Redesigning a nanobody against the pyrimidine 5'-nucleotidase YjjG

The target was YjjG from Candidatus Erwinia haradaeae: MSVKLEWVLFDADNTLFYFDAFSGLKRLFKKYEIYFSPNDYDQYQSLNTTLWIDYQNNSISLLQLQHYRFEGWANRLGVTTYELHNGFLKAMGEISNPLPGAGDLLSNLYGKVKIGIITNGFTALQETRIRRNCFSKYFNLLIVSEQVGYAKPNPEIFNFALNKMSNPSRHRVLMVGDNPDSDIIGGINAGFSTCWLNHDGRTKPHGINPDWQVTSLRELQDLLEGSLRNADCNQNLLKT

The starting nanobody, numbered sequentially rather than by an antibody scheme, was: EVQLVESGGGLVQAGGSLRLSCVASGITFSPYALAWYRQPPGNERDWVATITPGRTDYADSVKGRFTVSRDNAKNTLYLQMNSLEPEDTATYYCWDFAHFIWGQGTLVTVSS

Predicted structure:
Amino acid sequence: MSVKLEWVLFDADNTLFYFDAFSGLKRLFKKYEIYFSPNDYDQYQSLNTTLWIDYQNNSISLLQLQHYRFEGWANRLGVTTYELHNGFLKAMGEISNPLPGAGDLLSNLYGKVKIGIITNGFTALQETRIRRNCFSKYFNLLIVSEQVGYAKPNPEIFNFALNKMSNPSRHRVLMVGDNPDSDIIGGINAGFSTCWLNHDGRTKPHGINPDWQVTSLRELQDLLEGSLRNADCNQNLLKT
Amino acid sequence: EVQLVESGGGLVQAGGSLRLSCVASGITFSPYALAWYRQPPGNERDWVATITPGRTDYADSVKGRFTVSRDNAKNTLYLQMNSLEPEDTATYYCWDFAHFIWGQGTLVTVSS
């Protein structure tokens, strides 16, 4: 990469922070003296997966997603879906620790490039996780689909982010994420440089060609240190 | 009083087709999300398909062979099963995500 980066945008879930919805739901339902089993989680996920696709396609609002995914449990427990949703976000915030190397990477980038988050989800969870991990000083920008009204990979959320970044040259923005179908496609379509964080060893989906692929945030840091140190020297970097 | 009743199961040879129905009585089905599950003999209940107003989703094992649909006027959920395989042998259940209700199930046996 011969061009100096101005921005690094990160996805949040499974990119900077662990996202373990099963553990979060177990923690939530323990408050109600409910053993939330693996079968309960499979049933939850059979709906939740469809809801997120419907949301990304603008077929439902995020408020509808929140309602539908907890409606059955709320009815059983005699509580509101709002109560279960807020309890779930609290539980997720309490258990969603940084991925290995996240703190070191953010600290290494700090003062060298501008750093942002672009994520599909809920603002309250992001703010909680950033605050709990003392990461607030690192981020110049937090873009959440809840606030924008469009989810990745929709170009509207990336255009919103470009405006908030004061319209840098697009190839000087690096989009880092673990989800090829939202982060990488969205980044490519926005004209950003892209890095797929493939920490699970998944096969690259057909037709999706990130500029870089790494297996850890530590590998990403090594890649970026070489680029940042030697941008003027035109250092050779490995590309996918 | 309040119940989901599956029907349309039976014995069928491999490569055959069946159409399952699930009728709700005493309630109206969730306007948003319904599903089919199946329980193979000696195994846990597995997800088969989900239907919402915007899409249908299927387990990989049945994709392309099964079609879920619903008729709101008849308060009925359907599962069209084509190109049946012995591995499809199970008791099939419908599920209402809003009411948290199972039906009694309908047995499908696919013979080789």

All structures and effects on binding were computed, not measured.

The first candidate changed binder Tyr32 to Phe in CDR1 and Ala98 to Val in CDR3. It would seem that the pair left predicted affinity far lower. Tyr32 had rested against target Leu47, Leu51, Ile60 and Tyr68 and hydrogen-bonded to Asp54, while Ala98 had touched target Glu71 and bonded through its backbone to Asn75. The candidate could not be placed reliably, so the effects of the missing hydroxyl and the bulkier valine remained unclear.

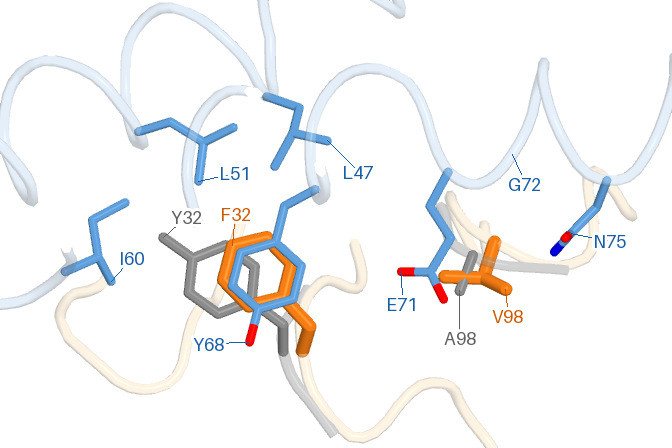
Tyr32 to Phe and Ala98 to Val, with old side chains gray, new ones orange, and target residues including Asp54, Tyr68 and Glu71 blue. Only one of the repeated predictions is pictured each time, with dashes for its possible hydrogen bonds; the text goes by what most predictions agree on, which may be fewer bonds.

Next came Tyr32 to Ile with Arg55 to Tyr in CDR2, a predicted regression from the baseline, which was still the starting design. The nanobody settled differently, and Ile32 found no lasting partner. Whereas Arg55 had lain against target Thr50, Ile53 and Asp54, Tyr55 met target Lys90 and hydrogen-bonded to Thr128, outside the original site.

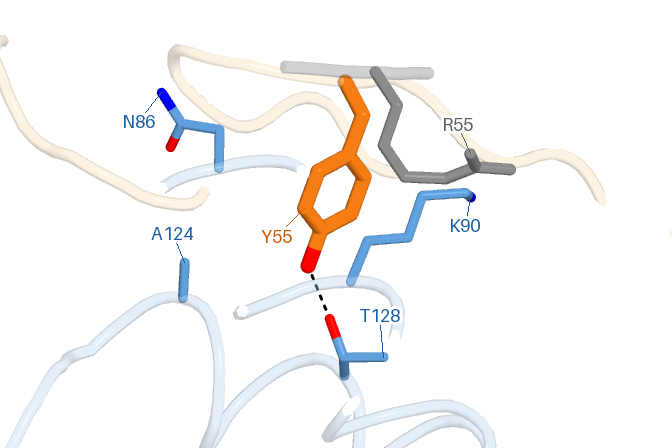
Arg55 to Tyr near target Lys90 and Thr128, with the old binder laid onto the new pose.

The candidate combining Arg55 to Ser and Ala98 to Gly behaved in the prediction as a severely compromised binder. Both replacements shortened contacting side chains, one beside target Asp54 and the other beside Glu71, and glycine may also have loosened CDR3. No dependable complex emerged to show which mattered.

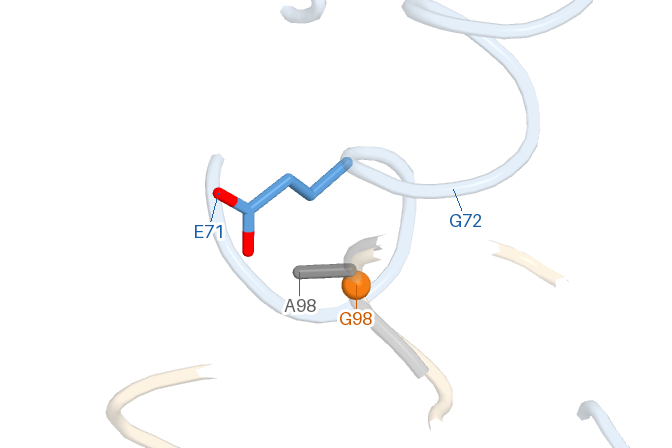
Ala98 to Gly beside target Glu71 and Gly72.

Once Gly54 to Val in CDR2 and Phe97 to Tyr in CDR3 were introduced, the nanobody was predicted to bind more tightly. Gly54 had only grazed target Asp54, whereas valine packed against both Asp54 and Ser59. Tyr97 kept the contact with target Leu47 and exchanged a backbone hydrogen bond with Gly72 for a bond to Ser46. The added packing, the new hydroxyl or both may have helped. This candidate became the baseline.

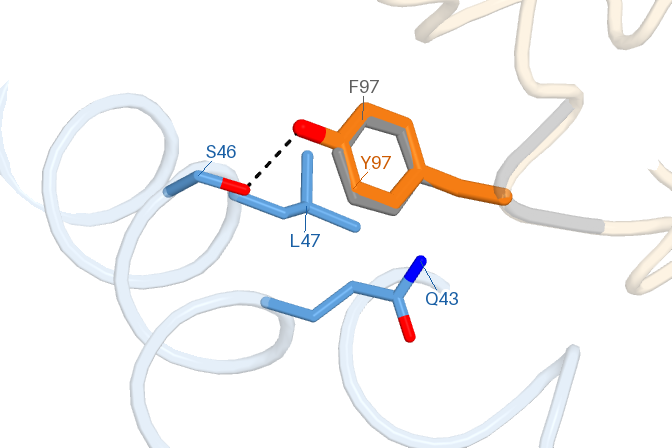
Phe97 to Tyr beside target Gln43, Ser46 and Leu47.

Changing Tyr32 to Asn and, in CDR3, Phe100 to Arg appeared to leave predicted affinity far below the new baseline. Tyr32 had packed against target Leu51, Ile60 and Tyr68, and Phe100 against Gly72, Trp73 and Arg76. A positive charge might sit poorly beside target Arg76, but without a trustworthy structure this remained an inference.

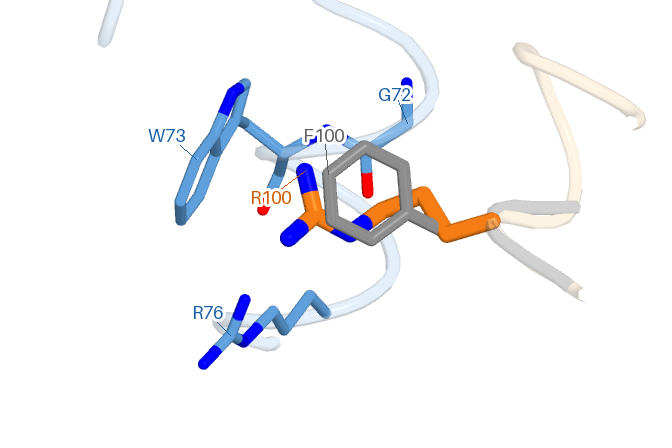
Phe100 to Arg near target Gly72, Trp73 and Arg76, with the candidate laid onto the earlier pose.

The next entry, Arg55 to Ser with Phe100 to Arg, was a large computed regression. The nanobody took up another position, where Ser55 had no stable contact and Arg100 merely brushed target Gln56, Asn57, Pro153 and Asp181. Two poor results now shared Arg100, suggesting that the patch around target Trp73 preferred a nonpolar partner, although neither isolated that replacement.

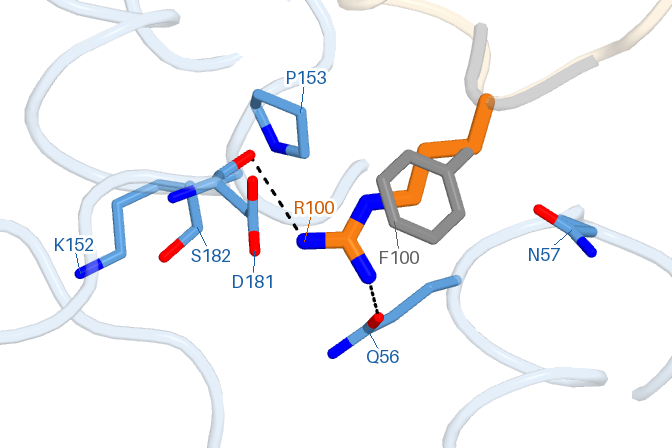
Phe100 to Arg near target Gln56, Asn57, Pro153 and Asp181, with the old binder laid onto the new pose.

The candidate carrying Tyr32 to Asn, Arg55 to Ser and Asp57 to Asn was modelled as an improved binder. Asn32 gave up target Leu51, Ile60 and Asp54, but stayed against Tyr68 and gained a hydrogen bond to Glu71. In CDR2, Ser55 bonded to target Asp54, Asn57 kept the bond to target Thr50 and added packing there, and binder Val54 now reached target Ile60. Small, neutral hydrogen-bond donors plausibly suited this acidic surface, as did the removal of the charge on Asp57. All three replacements entered the baseline. Two had appeared in much poorer candidates, a reminder that a combination's result need not apply to each member.

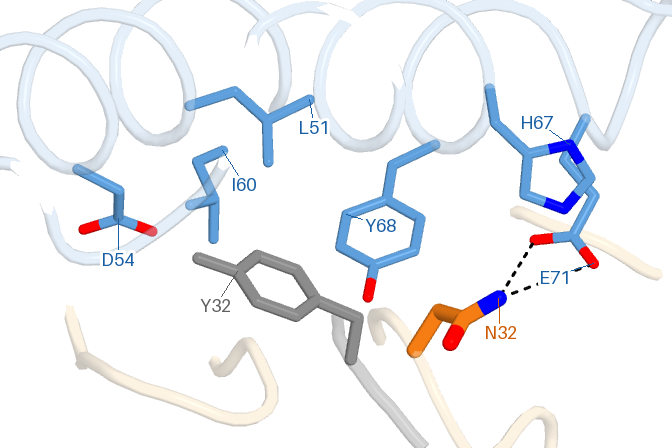
Tyr32 to Asn among target Leu51, Asp54, Ile60, Tyr68 and Glu71.

With Pro53 to Arg and Thr56 to Ser in CDR2, the nanobody was expected to bind about as before. Arg53 leaned on target Tyr68, which proline had scarcely reached, while position 56 made no steady contact in either form. Binder Thr52 gained packing against target Thr50, but Val54 lost target Ile60, so the changes may have cancelled. The baseline was kept.

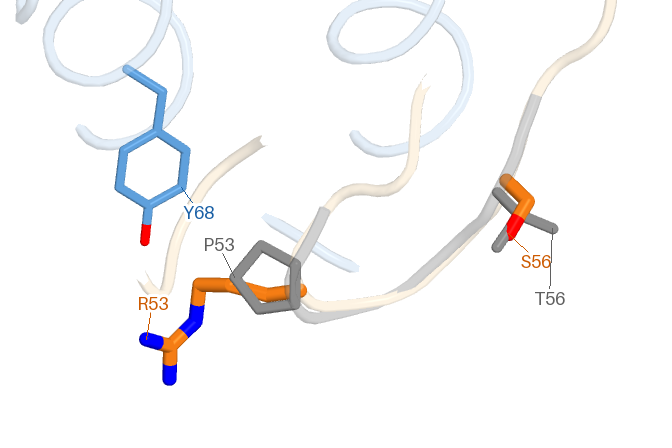
Pro53 to Arg and Thr56 to Ser, shown with target Tyr68.

Together, Thr52 to Gly, Asn57 to His and Phe100 to Leu seemed to leave predicted affinity roughly where it was. Position 52 lost its hydrogen bond to target Asp54, but His57 supplied one, perhaps in compensation, and packed against target Thr50 and Ile53. Binder Pro53 also settled against target Leu51 and Tyr68. Leu100 retained phenylalanine's partners and added a backbone bond to target Arg76, suggesting that an aromatic ring was dispensable there. These replacements were not carried forward.

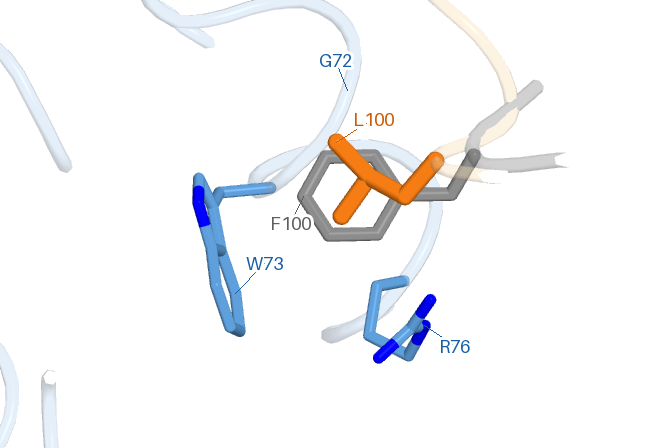
Phe100 to Leu beside target Gly72, Trp73 and Arg76.

Pro53 to Ile with Val54 to Ile followed, and was a steep predicted step back. Pro53 had only skimmed target Tyr68, while Val54 had fitted against target Asp54, Ser59 and Ile60. Two larger branched residues, without proline's constraint, may have distorted the CDR2 turn, though there was no reliable structure to confirm it.

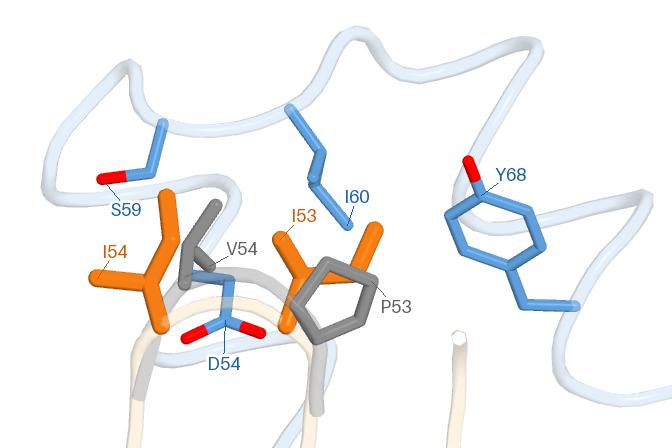
Pro53 to Ile and Val54 to Ile near target Asp54, Ser59, Ile60 and Tyr68.

The candidate with Asn32 to Ile, Trp95 to Gln and Phe100 to Leu behaved as a much weaker binder in the calculation. Ile32 still touched target Tyr68 but lost the bond to Glu71. In CDR3, Gln95 offered target Gln43 a hydrogen bond in place of tryptophan's broad packing. Because Leu100 kept its packing and had been tolerated earlier, positions 32 and 95 were the likelier causes.

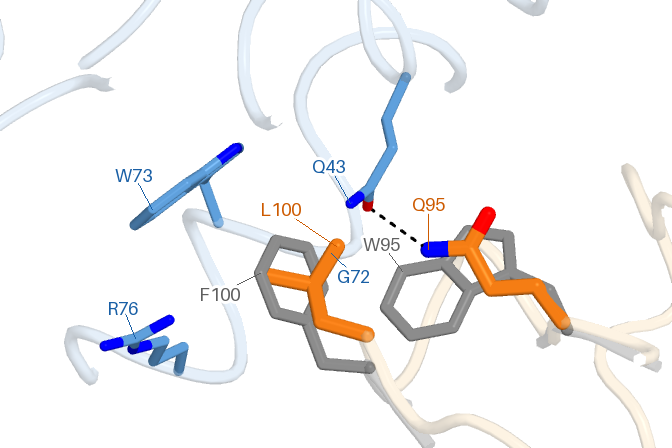
Trp95 to Gln and Phe100 to Leu beside target Gln43, Gly72, Trp73 and Arg76.

Once Val54 to Glu, Ser55 to Lys and Ala98 to Ser were made, the nanobody was predicted to bind far more loosely, and no convincing complex formed. Val54 and Ser55 had both engaged target Asp54, where glutamate could be repelled and lysine might not reproduce serine's short-reach bond. Any separate cost of Ser98 near target Glu71 was unresolved.

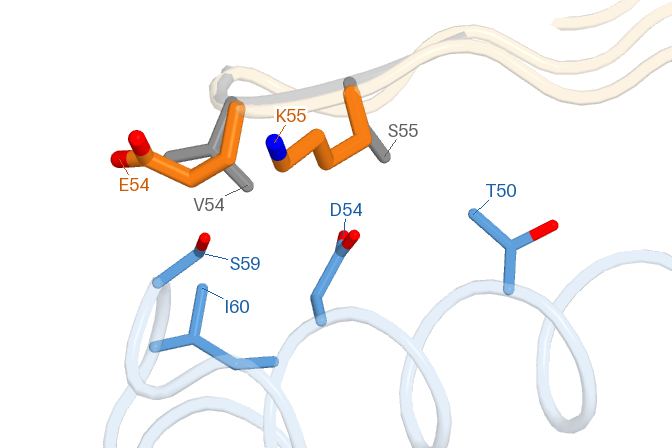
Val54 to Glu and Ser55 to Lys near target Thr50, Asp54, Ser59 and Ile60.

It would seem that Tyr97 to Phe with Phe100 to Met left computed affinity about unchanged. Phe97 kept target Leu47 but lost the bond to Ser46, whose backbone gained one from the binder's own Thr50. Methionine, flexible and nonpolar, covered target Gly72, Trp73 and Arg76 as phenylalanine had. The Tyr97 hydroxyl thus looked optional in this setting, and the baseline stood.

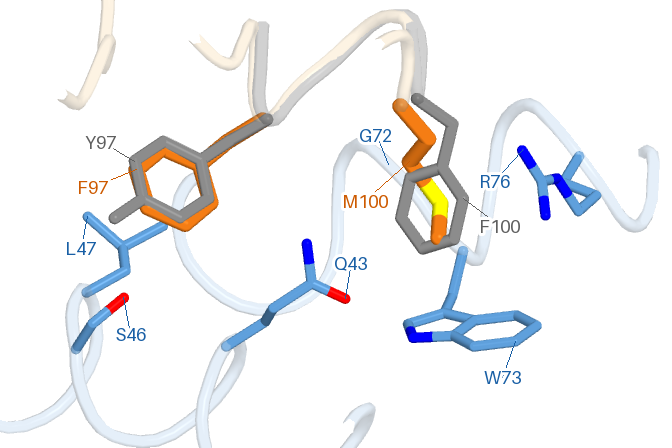
Tyr97 to Phe and Phe100 to Met beside target Ser46, Leu47, Trp73 and Arg76.

Another entry joined Ser30 to Tyr in CDR1 with Val54 to Pro and Asn57 to Arg, and was a large predicted regression. Ser30 had made only glancing contact with target Glu71. Proline may have reshaped the turn facing target Ser59 and Ile60, and arginine may have been too long for asparagine's place against target Thr50. With the placement uncertain, contacts could not settle the cause.

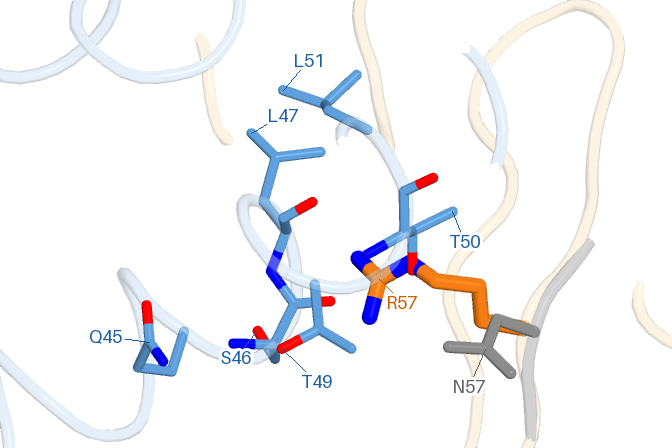
Asn57 to Arg near target Ser46, Thr49 and Thr50, with the candidate laid onto the earlier pose.

The candidate bearing Asn32 to Trp, Trp95 to Asn and Phe100 to Tyr was modelled as a badly compromised binder. Trp32 packed against target Ile60 and Tyr68 without bonding to Glu71, and Asn95 traded packing on target Gln43 for a hydrogen bond. The nanobody shifted, with Tyr100 leaving target Gly72 to touch Gln43 and bond to Asp40. Binder Ala33 lost target Leu47, and Val54 lost Ile60. The new contacts apparently did not repay these losses.

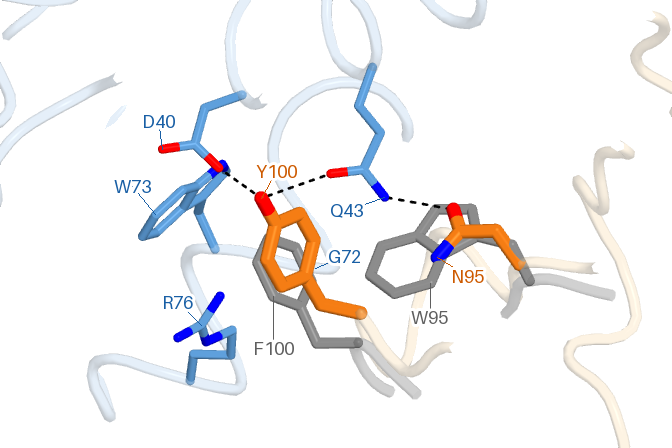
Trp95 to Asn and Phe100 to Tyr near target Asp40, Gln43, Trp73 and Arg76.

The best design overall was the seventh candidate, predicted to bind far better than the start. It carried Tyr32 to Asn, Gly54 to Val, Arg55 to Ser, Asp57 to Asn and Phe97 to Tyr, and its interface was modelled with confidence.

Its sequence was: EVQLVESGGGLVQAGGSLRLSCVASGITFSPNALAWYRQPPGNERDWVATITPVSTNYADSVKGRFTVSRDNAKNTLYLQMNSLEPEDTATYYCWDYAHFIWGQGTLVTVSS

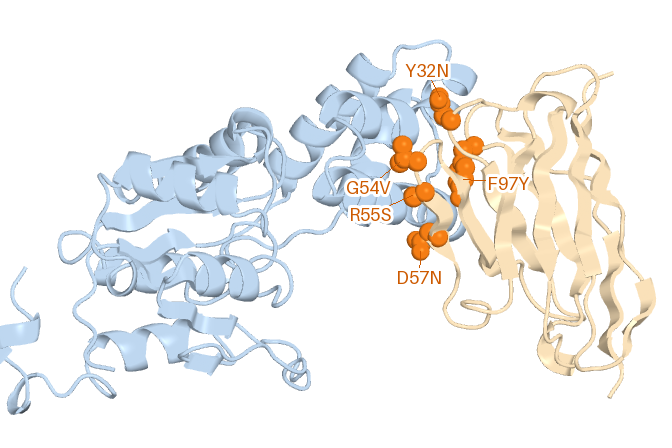
The whole final complex, with the target pale blue, the binder pale orange and side chains that differ from the start as orange spheres.

Against this largely helical site, the predictions favored small, neutral hydrogen-bond donors in CDR1 and CDR2: binder Asn32 for target Glu71, Thr52 and Ser55 for target Asp54, and Asn57 for target Thr50. Beside them they favored a compact nonpolar Val54 against target Ser59 and Ile60. In CDR3 they favored packing, with Trp95 on target Gln43, an aromatic residue at 97 on target Leu47, and Phe, Leu or Met at 100 on target Gly72, Trp73 and Arg76. Framework Tyr37, Trp47 and Trp102, never varied, completed the interface around target Gln43 and Ser46.

The predictions disfavored candidates with arginine at binder position 100, a smaller polar residue at 95, Phe, Ile or Trp at 32, Ile, Glu or Pro at 54, or Val, Gly or Ser in place of Ala98. Each of these was tried alongside other replacements, so they were warnings drawn from combinations, with their individual costs unknown.